# A helical minibinder against ATP synthase subunit delta

The target, ATP synthase subunit delta from Pseudomonadota: MQENTTLARPYAVAAFEQARDEGKLKDWSAMLRVLSQVVSDPQMQIILDNPRLNSKTLMDIVFDVCGNYLSDYGKNFVKVLVNTRRLTLASHIYVLFEEKRMNAEGIAEVEVVSAYLLEPAQQQKIADAMGKRLGKKIEISTRIDKSLIGGAVIRAGDSVIDASIRGRLKHLGSTLAE

The starting binder, 69 residues long: SEELKAREALLEEELKEALKQRPGESDAEYGPRVMFVAHQLMLVAKQLGDAAAQQRYFETWMQGLEAAL

The two are predicted to dock like this:
């Protein structure tokens, strides 16, 4: 049984190559985000799980819900997903597309996990410092994690800067082991 | 409050010590250690309503981040 990410990859590559050829990476990002949201809706999941629903009816439903957000190429992409029975992979396709878009646009996503909310000006200073060091445009996302008793964790791809209480305890452990 | 001011004073002493990079301590260990103490001071300053102090502690936090990068 194949992983959903593995099944989604060819469609994400195809969408990316079309978007790149059109010069419309951001427009495709927005279309795929909307499609992902529609497919993830619980009522839509019930419809998608119905094996007796034919492809034309499914296409009509999807286009009625979100067709105003889709270009002609976007509509053709949805038709391909419906006809190959891969529409349920829309969220995986979106994630993989975004990875390729960010690489192509020279964007690094940086997540800041903290016990409290950082001010927008503080987020911008973090983005500027990381952008200068990484040589990339930075998109900051934030997540509040109340289980962090104190401090912050900054994640940039595989790199982690752990300035949380866990890092403090690790330091104390090293000091005591001396 | 007086309790918060006392906590701030204790954390400032901890920050002075944290800013001293230890023998054999990598930048990747040093930066987060400074960031943690500075972050606690930012919280205390916010609770005290001291925006100027909060900004100064954030700049120290940024110094720790830049060391870790």
């Amino acid at each position: 049984m194949q992983e959903n990410t593995t099944l989604a990859r060819p469609y994400a590559v195809a969408a990316f190559e079309q978007a790149r050829d059109e010069g419309k990476l951001k427009d495709w990002s927005a279309m795929l985000r909307v499609l992902s949201q529609v497919v993830s809706d619980p009522q839509m999941q019930i419809i998608l799980d119905n094996p007796r629903l034919n492809s034309k009816t499914l296409m009509d439903i999807v286009f009625d819900v979100c067709g105003n957000y889709l270009s002609d190429y976007g509509k053709n992409f949805v038709k391909v997903l419906v006809n190959t029975r891969r529409l349920t992979l829309a969220s995986h396709i979106y994630v993989l597309f975004e990875e390729k878009r960010m690489n192509a646009e020279g964007i690094a996503e940086v997540e800041v996990v903290s016990a409290y909310l950082l001010e927008p000006a503080q987020q911008q200073k973090i983005a500027d410092a990381m952008g200068k060091r990484l040589g990339k445009k930075i998109e900051i996302s934030t997540r509040i994690d109340k289980s962090l008793i104190g401090g912050a964790v900054i994640r940039a791809g595989d790199s982690v800067i752990d300035a949380s209480i866990r890092g403090r305890l690790k330091h104390l452990g090293s000091t005591l082991a001396e | 409050s007086e309790e918060l001011k006392a906590r701030e004073a204790l954390l400032e002493e901890e920050l002075k010590e944290a800013l001293k990079q230890r023998p054999g301590e990598s930048d990747a260990e040093y930066g987060p250690r400074v960031m943690f103490v500075a972050h606690q001071l930012m919280l205390v300053a916010k609770q005290l309503g001291d925006a100027a102090a909060q900004q100064r502690y954030f700049e120290t936090w940024m110094q720790g981040l830049e060391a870790a990068l």

The site is largely nonpolar. A target helix presents Ile126 and Met130, flanked by Gln122, Lys125 and Arg133, while strands supply Ile154, Ile161 and Ala163. Loop residues Tyr116, Gly150 and Gly151 extend the surface, as do Ile165 and Arg168 on another helix. The binder meets this site with its second and third helices.

All structures and binding outcomes described here come from computation rather than measurement. Each variant is built on and compared with the reference, meaning the best design so far.

## Helix 2 at the glycine pair

Phe36→Met on the binder gives a predicted loss of binding. Phe36, in helix 2, lies against target Gly150 and Gly151 and reaches Ser164, Ile165 and Arg168. Methionine keeps the latter group and adds Ala163, but leaves the glycines. Glycine exposes backbone that a flat ring can cover, and in this setting the loss of that cover may go uncompensated. Phe36 stays.

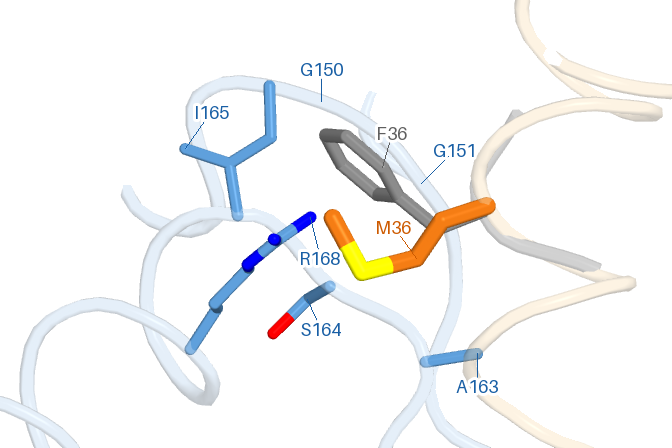
Phe36→Met beside target Gly150, Gly151, Ile165 and Arg168, with the old side chain gray, the new one orange and target residues blue. Each close-up shows one of several predicted models, with close polar atoms joined by dashes; some don't hold up in repeat predictions, and the text doesn't count them.

With Phe36→Thr, predicted binding is about level with the reference. Threonine also leaves the glycines, but it hydrogen-bonds to the backbone of target Ala163 and still touches Ile165 and Arg168. Binder Gln40 meanwhile reaches Ile165. These additions plausibly offset the missing ring, and the reference is unchanged.

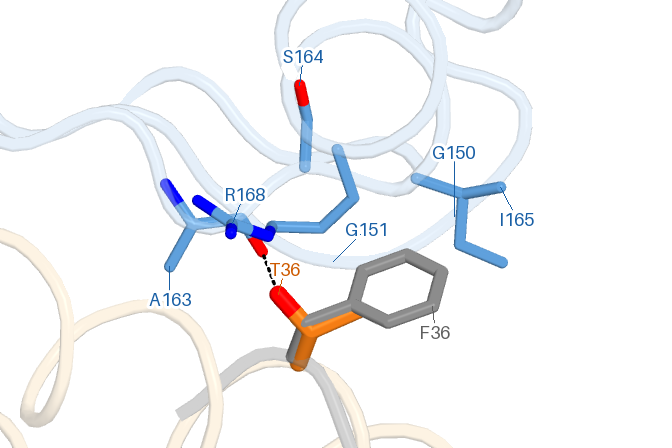
Phe36→Thr with target Gly150, Gly151, Ala163, Ile165 and Arg168.

## Helix 3 at Gln122

For Gln54→Asn, the computed result is a gain over the reference. Gln54, in helix 3, only grazes target Gln122, whereas the shorter asparagine forms a hydrogen bond with it. Binder Phe58 also gains contact with target Ile126. The same amide on a shorter tether appears to fit this spacing better. Asn54 is carried forward.

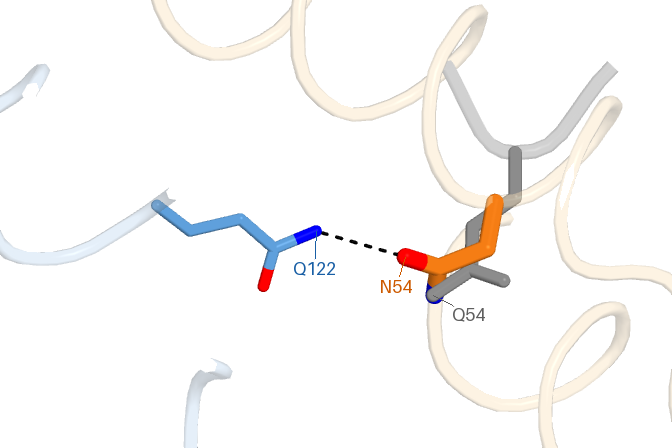
Gln54→Asn opposite target Gln122.

## The middle of the two helices

The predicted affinity of Phe36→Met, now alongside Asn54, comes out behind the reference. Here the ring touches target Gly150, Gly151, Ala163, Ser164, Ile165 and Arg168, while methionine retains only Ile165 and Arg168. The smaller footprint, with nothing gained elsewhere, is a likely cause, and the substitution is set aside.

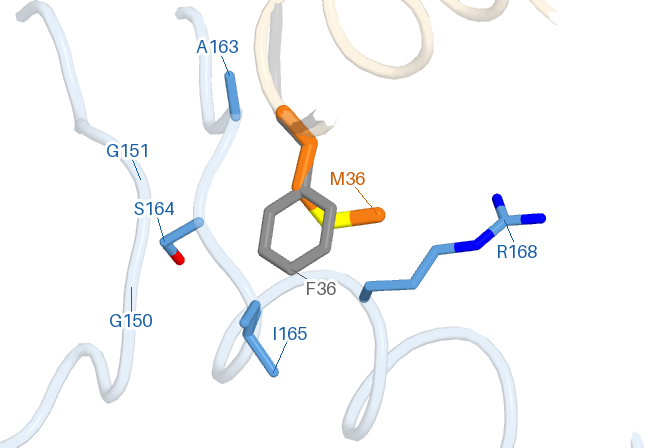
Phe36→Met among target Gly150, Gly151, Ala163, Ser164, Ile165 and Arg168.

Gln40→Phe and Met62→Val are made together, and expected affinity worsens sharply. In the reference, Gln40 of helix 2 skims the target's glycine pair, and Met62 of helix 3 rests on target Ile126. The variant cannot be placed reliably on the target, so its contacts are unknown. A bulky ring might crowd the loop, or the short, branched valine might fit its helix and Ile126 poorly, but the effects cannot be separated. Neither substitution is kept.

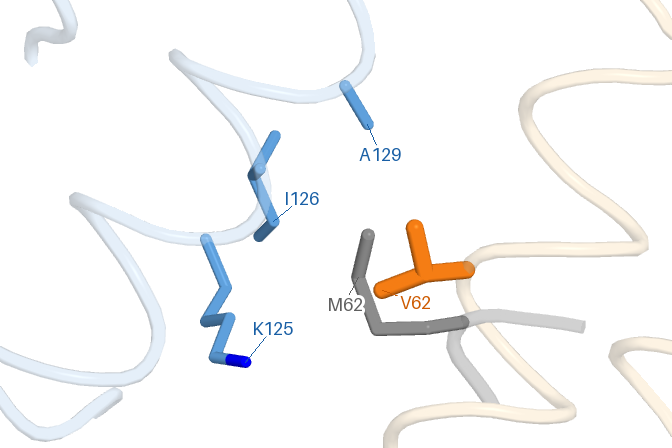
Met62→Val with target Lys125, Ile126 and Ala129.

His39→Lys registers as a predicted loss. In the current reference, this helix 2 histidine hydrogen-bonds to target Ser114 and to the backbone of Gly151. Lysine keeps the Ser114 bond and lies along Tyr116 and both glycines, but the backbone bond disappears, and binder Phe36 loses touch with Gly150. The compact imidazole seems to suit this loop better than a flexible, charged chain, and His39 remains.

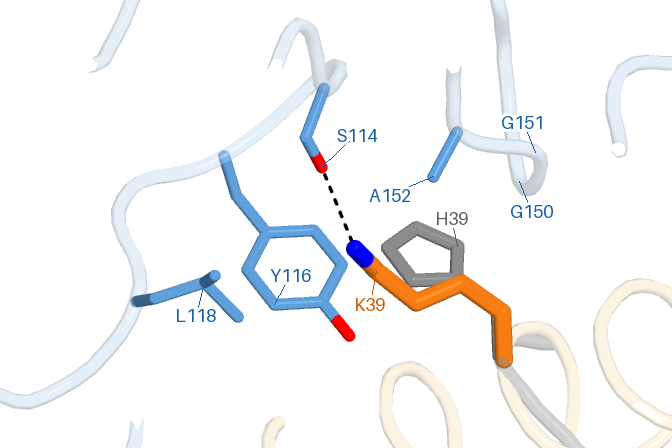
His39→Lys near target Ser114, Tyr116, Gly150 and Gly151.

## Helix 3 and the nonpolar patch

Asn54→Glu with Leu65→Phe leaves modelled binding about flat. Leu65 touches target Ile154, and the larger phenylalanine adds Ile126, Ala129, Met130 and Ile161, while binder Leu69 reaches Ala129. Glu54, however, gives up the hydrogen bond to target Gln122, and binder Phe58 parts from Ile126. A gain and a loss may cancel, although neither substitution is tested alone. The pair is not adopted.

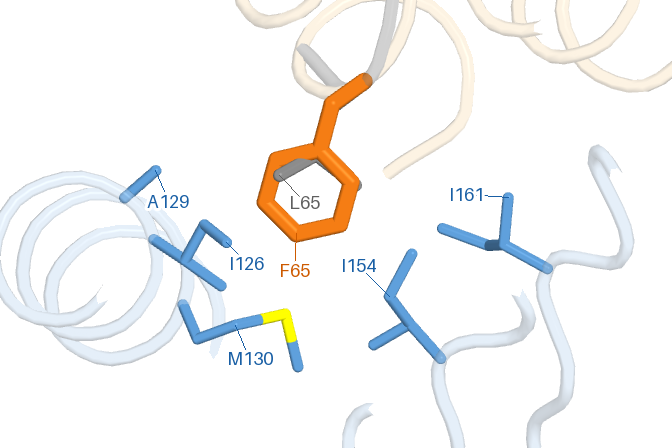
Leu65→Phe with target Ile126, Ala129, Met130, Ile154 and Ile161.

For Ala68→Thr with Leu69→Met, at the binder's C-terminal end, the prediction is parity with the reference. Threonine touches target Ile161 as alanine does. Methionine exchanges Ile161 for Ala129 but preserves contact with Met130 and Arg133, along with the hydrogen bond from its own backbone to Arg133. The interactions look nearly equivalent, and the reference stands.

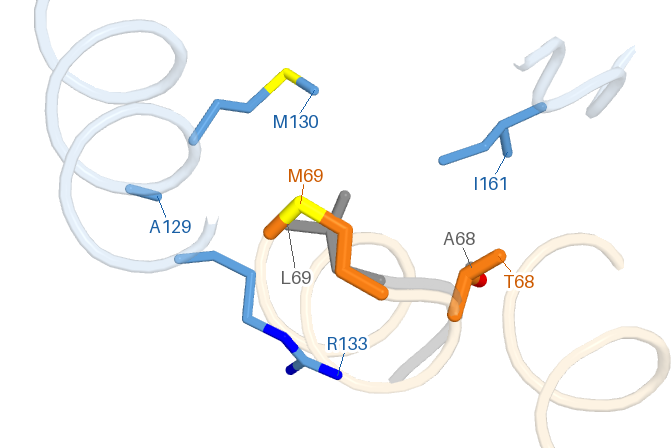
Ala68→Thr and Leu69→Met beside target Ala129, Met130, Arg133 and Ile161.

The computed affinity of Met62→Glu falls far behind the reference. Methionine lies against target Ile126, whereas glutamate loses that contact and merely brushes Lys125 and Ala129, forming no salt bridge with the lysine. A carboxylate is costly to strip of water, which probably makes it a poor replacement beside this nonpolar surface. Met62 is retained.

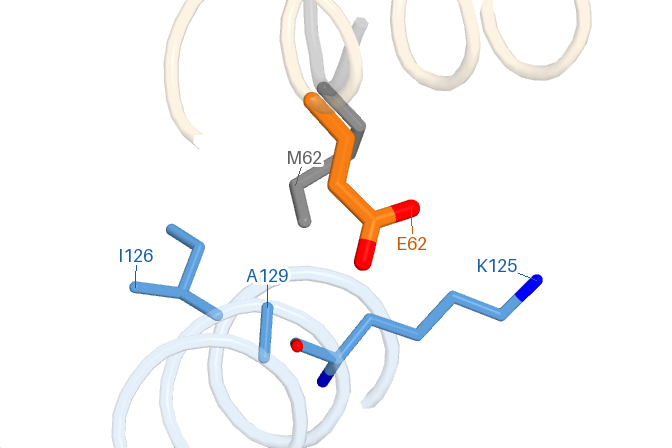
Met62→Glu facing target Lys125, Ile126 and Ala129.

## Helix 2 along the Ala163 strand

With Phe36→Lys, expected affinity worsens greatly. Lysine touches target Ala163 and Ile165 but abandons the glycines, Ser164 and Arg168. New contacts from binder Leu65 to target Ile126 and from Leu69 to Ala129 do not rescue it. Since threonine is tolerated, loss of the ring seems an insufficient explanation, and a positive charge near Ile165 and Arg168 is the likelier burden. The variant is dropped.

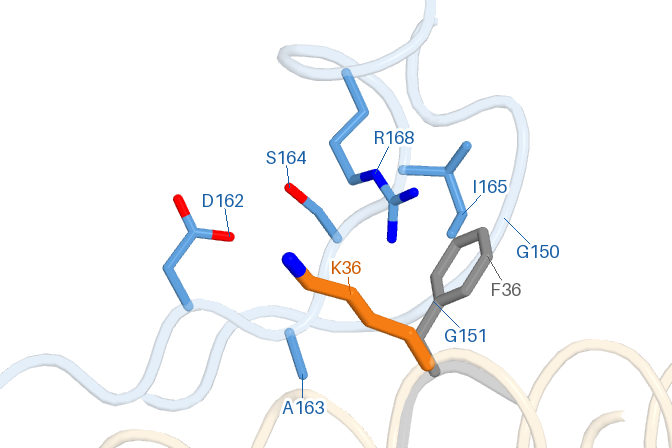
Phe36→Lys with target Gly150, Gly151, Ala163, Ile165 and Arg168.

Pro32→Val is predicted to be neutral. Both residues present a small nonpolar surface from helix 2 to target Ala163, which may be all this position needs. A hydrogen bond appears between binder Asn54 and target Tyr116 without evident benefit, and Pro32 stays.

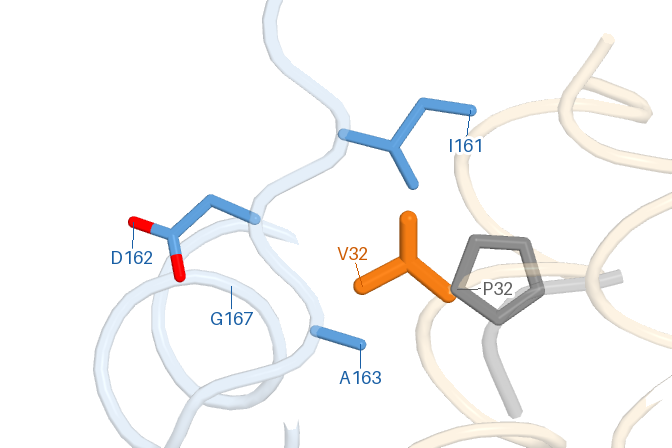
Pro32→Val near target Ile161, Asp162, Ala163 and Gly167.

## The chain end at Arg133

Leu69→Pro holds modelled binding about level. Proline gives up leucine's packing against target Met130, Arg133 and Ile161 but keeps the backbone hydrogen bond to Arg133. The backbones of binder Leu65 and Ala68 now bond to that arginine too, while Phe36 loses contact with target Gly150. Free carbonyls at a helix end are natural partners for arginine and may make up for the lost packing. Leu69 remains.

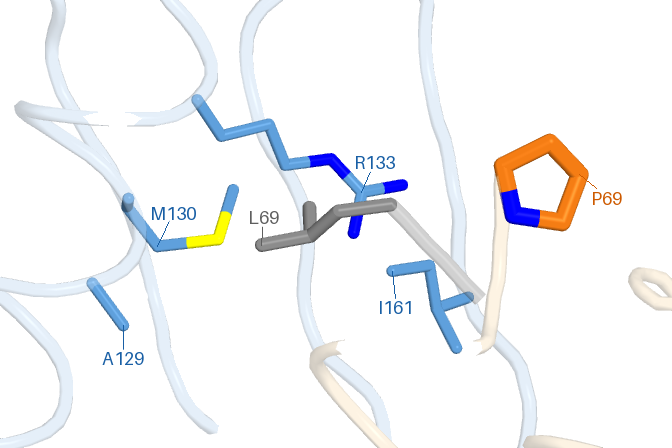
Leu69→Pro with target Ala129, Met130, Arg133 and Ile161.

## Tyr116 and the strand surface

For Leu43→His with Trp61→Phe, the result is a predicted gain over the reference. Position 43, in helix 2, touches target Tyr116 with either side chain. In helix 3, tryptophan contacts target Ile126 and Ile154, whereas the smaller phenylalanine meets Ala152. Binder Leu65 now reaches Ile126, and Leu69 reaches Ala129. The smaller ring may let helix 3 settle more snugly, or histidine may suit the tyrosine better, so the credit belongs to the pair. Both are carried forward.

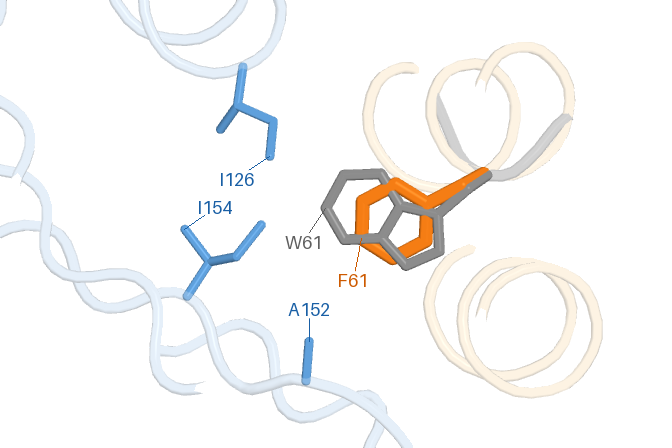
Trp61→Phe among target Ile126, Ala152 and Ile154.

## The face of helix 2

The predicted affinity of Glu29→Lys with Gln40→Asn comes out about even. Glu29 has only marginal contact with target His171, while lysine hydrogen-bonds to Thr175. Position 40 stays at the fringe of target Tyr116 and the glycines, and binder Phe61 shifts from Ala152 to Ile126. A peripheral hydrogen bond competes with water and may be worth little. Neither substitution is kept.

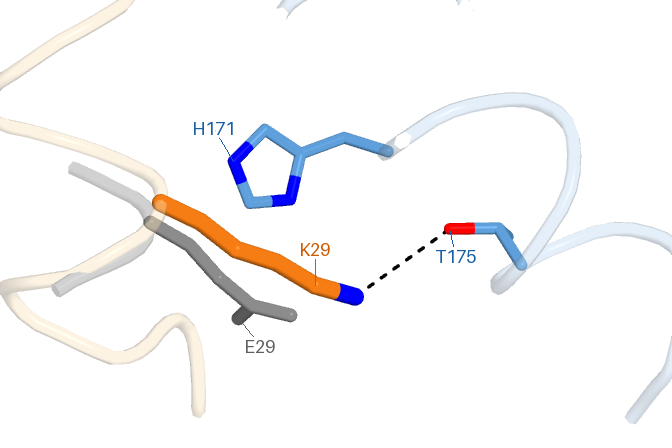
Glu29→Lys with target His171 and Thr175.

Phe36→Met is made on the reference carrying His43, Asn54 and Phe61, and expected affinity improves. Methionine again leaves the glycines while touching target Ala163, Ser164, Ile165 and Arg168. Binder His39 gains contact with target Leu118 but loses its Ser114 bond, and binder Gln40 meets Ile165. Binder Arg22 also comes close to target Arg168, a potentially repulsive pairing.

Methionine's own contacts match those it makes in the starting background, so they do not explain the reversal. This variant differs from the preceding Met36 variant only by His43 and Phe61, which suggests that the pair alters how the binder seats. Met36 is kept.

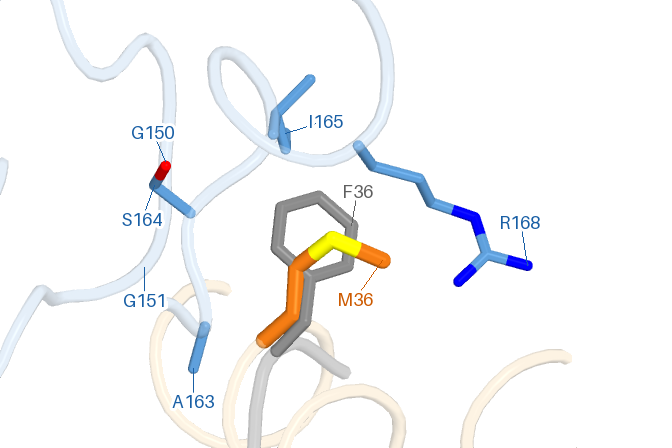
Phe36→Met with target Gly150, Gly151, Ala163, Ser164, Ile165 and Arg168.

## The interface as a whole

The best design combines Phe36→Met, Leu43→His, Gln54→Asn and Trp61→Phe. It is predicted to bind far better than the starting binder, and its interface, which includes a salt bridge from binder Lys46 to target Glu119, is modelled with confidence.

Its sequence: SEELKAREALLEEELKEALKQRPGESDAEYGPRVMMVAHQLMHVAKQLGDAAANQRYFETFMQGLEAAL

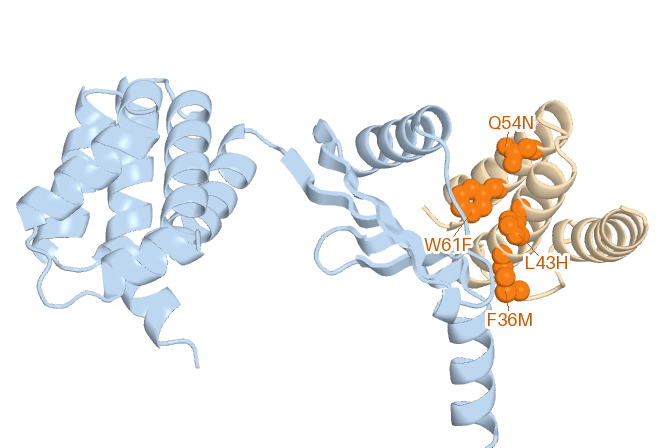
The final complex, with the target pale blue, the binder pale orange and the side chains that differ from the start as orange spheres.

The predictions favor a nonpolar binder face edged with well-placed hydrogen bonds. On helix 3, Phe58, Phe61, Met62 and Leu65 gather around target Ile126, while the short amide of Asn54 meets Gln122. On helix 2, histidine is preferred to lysine at position 39, and His43 is favored in combination with Phe61. Position 36 calls for an uncharged side chain against target Ile165 and Arg168, with methionine ahead of phenylalanine only in the background containing His43 and Phe61.

Binder positions 29, 32, 68 and 69 accept the substitutions tried with little predicted effect. The changes to avoid most are lysine at 36, glutamate at 62, and Phe40 together with Val62. Because the preference at one position can depend on the rest of the interface, a conservative substitution that loses in one background can merit another test after other positions change.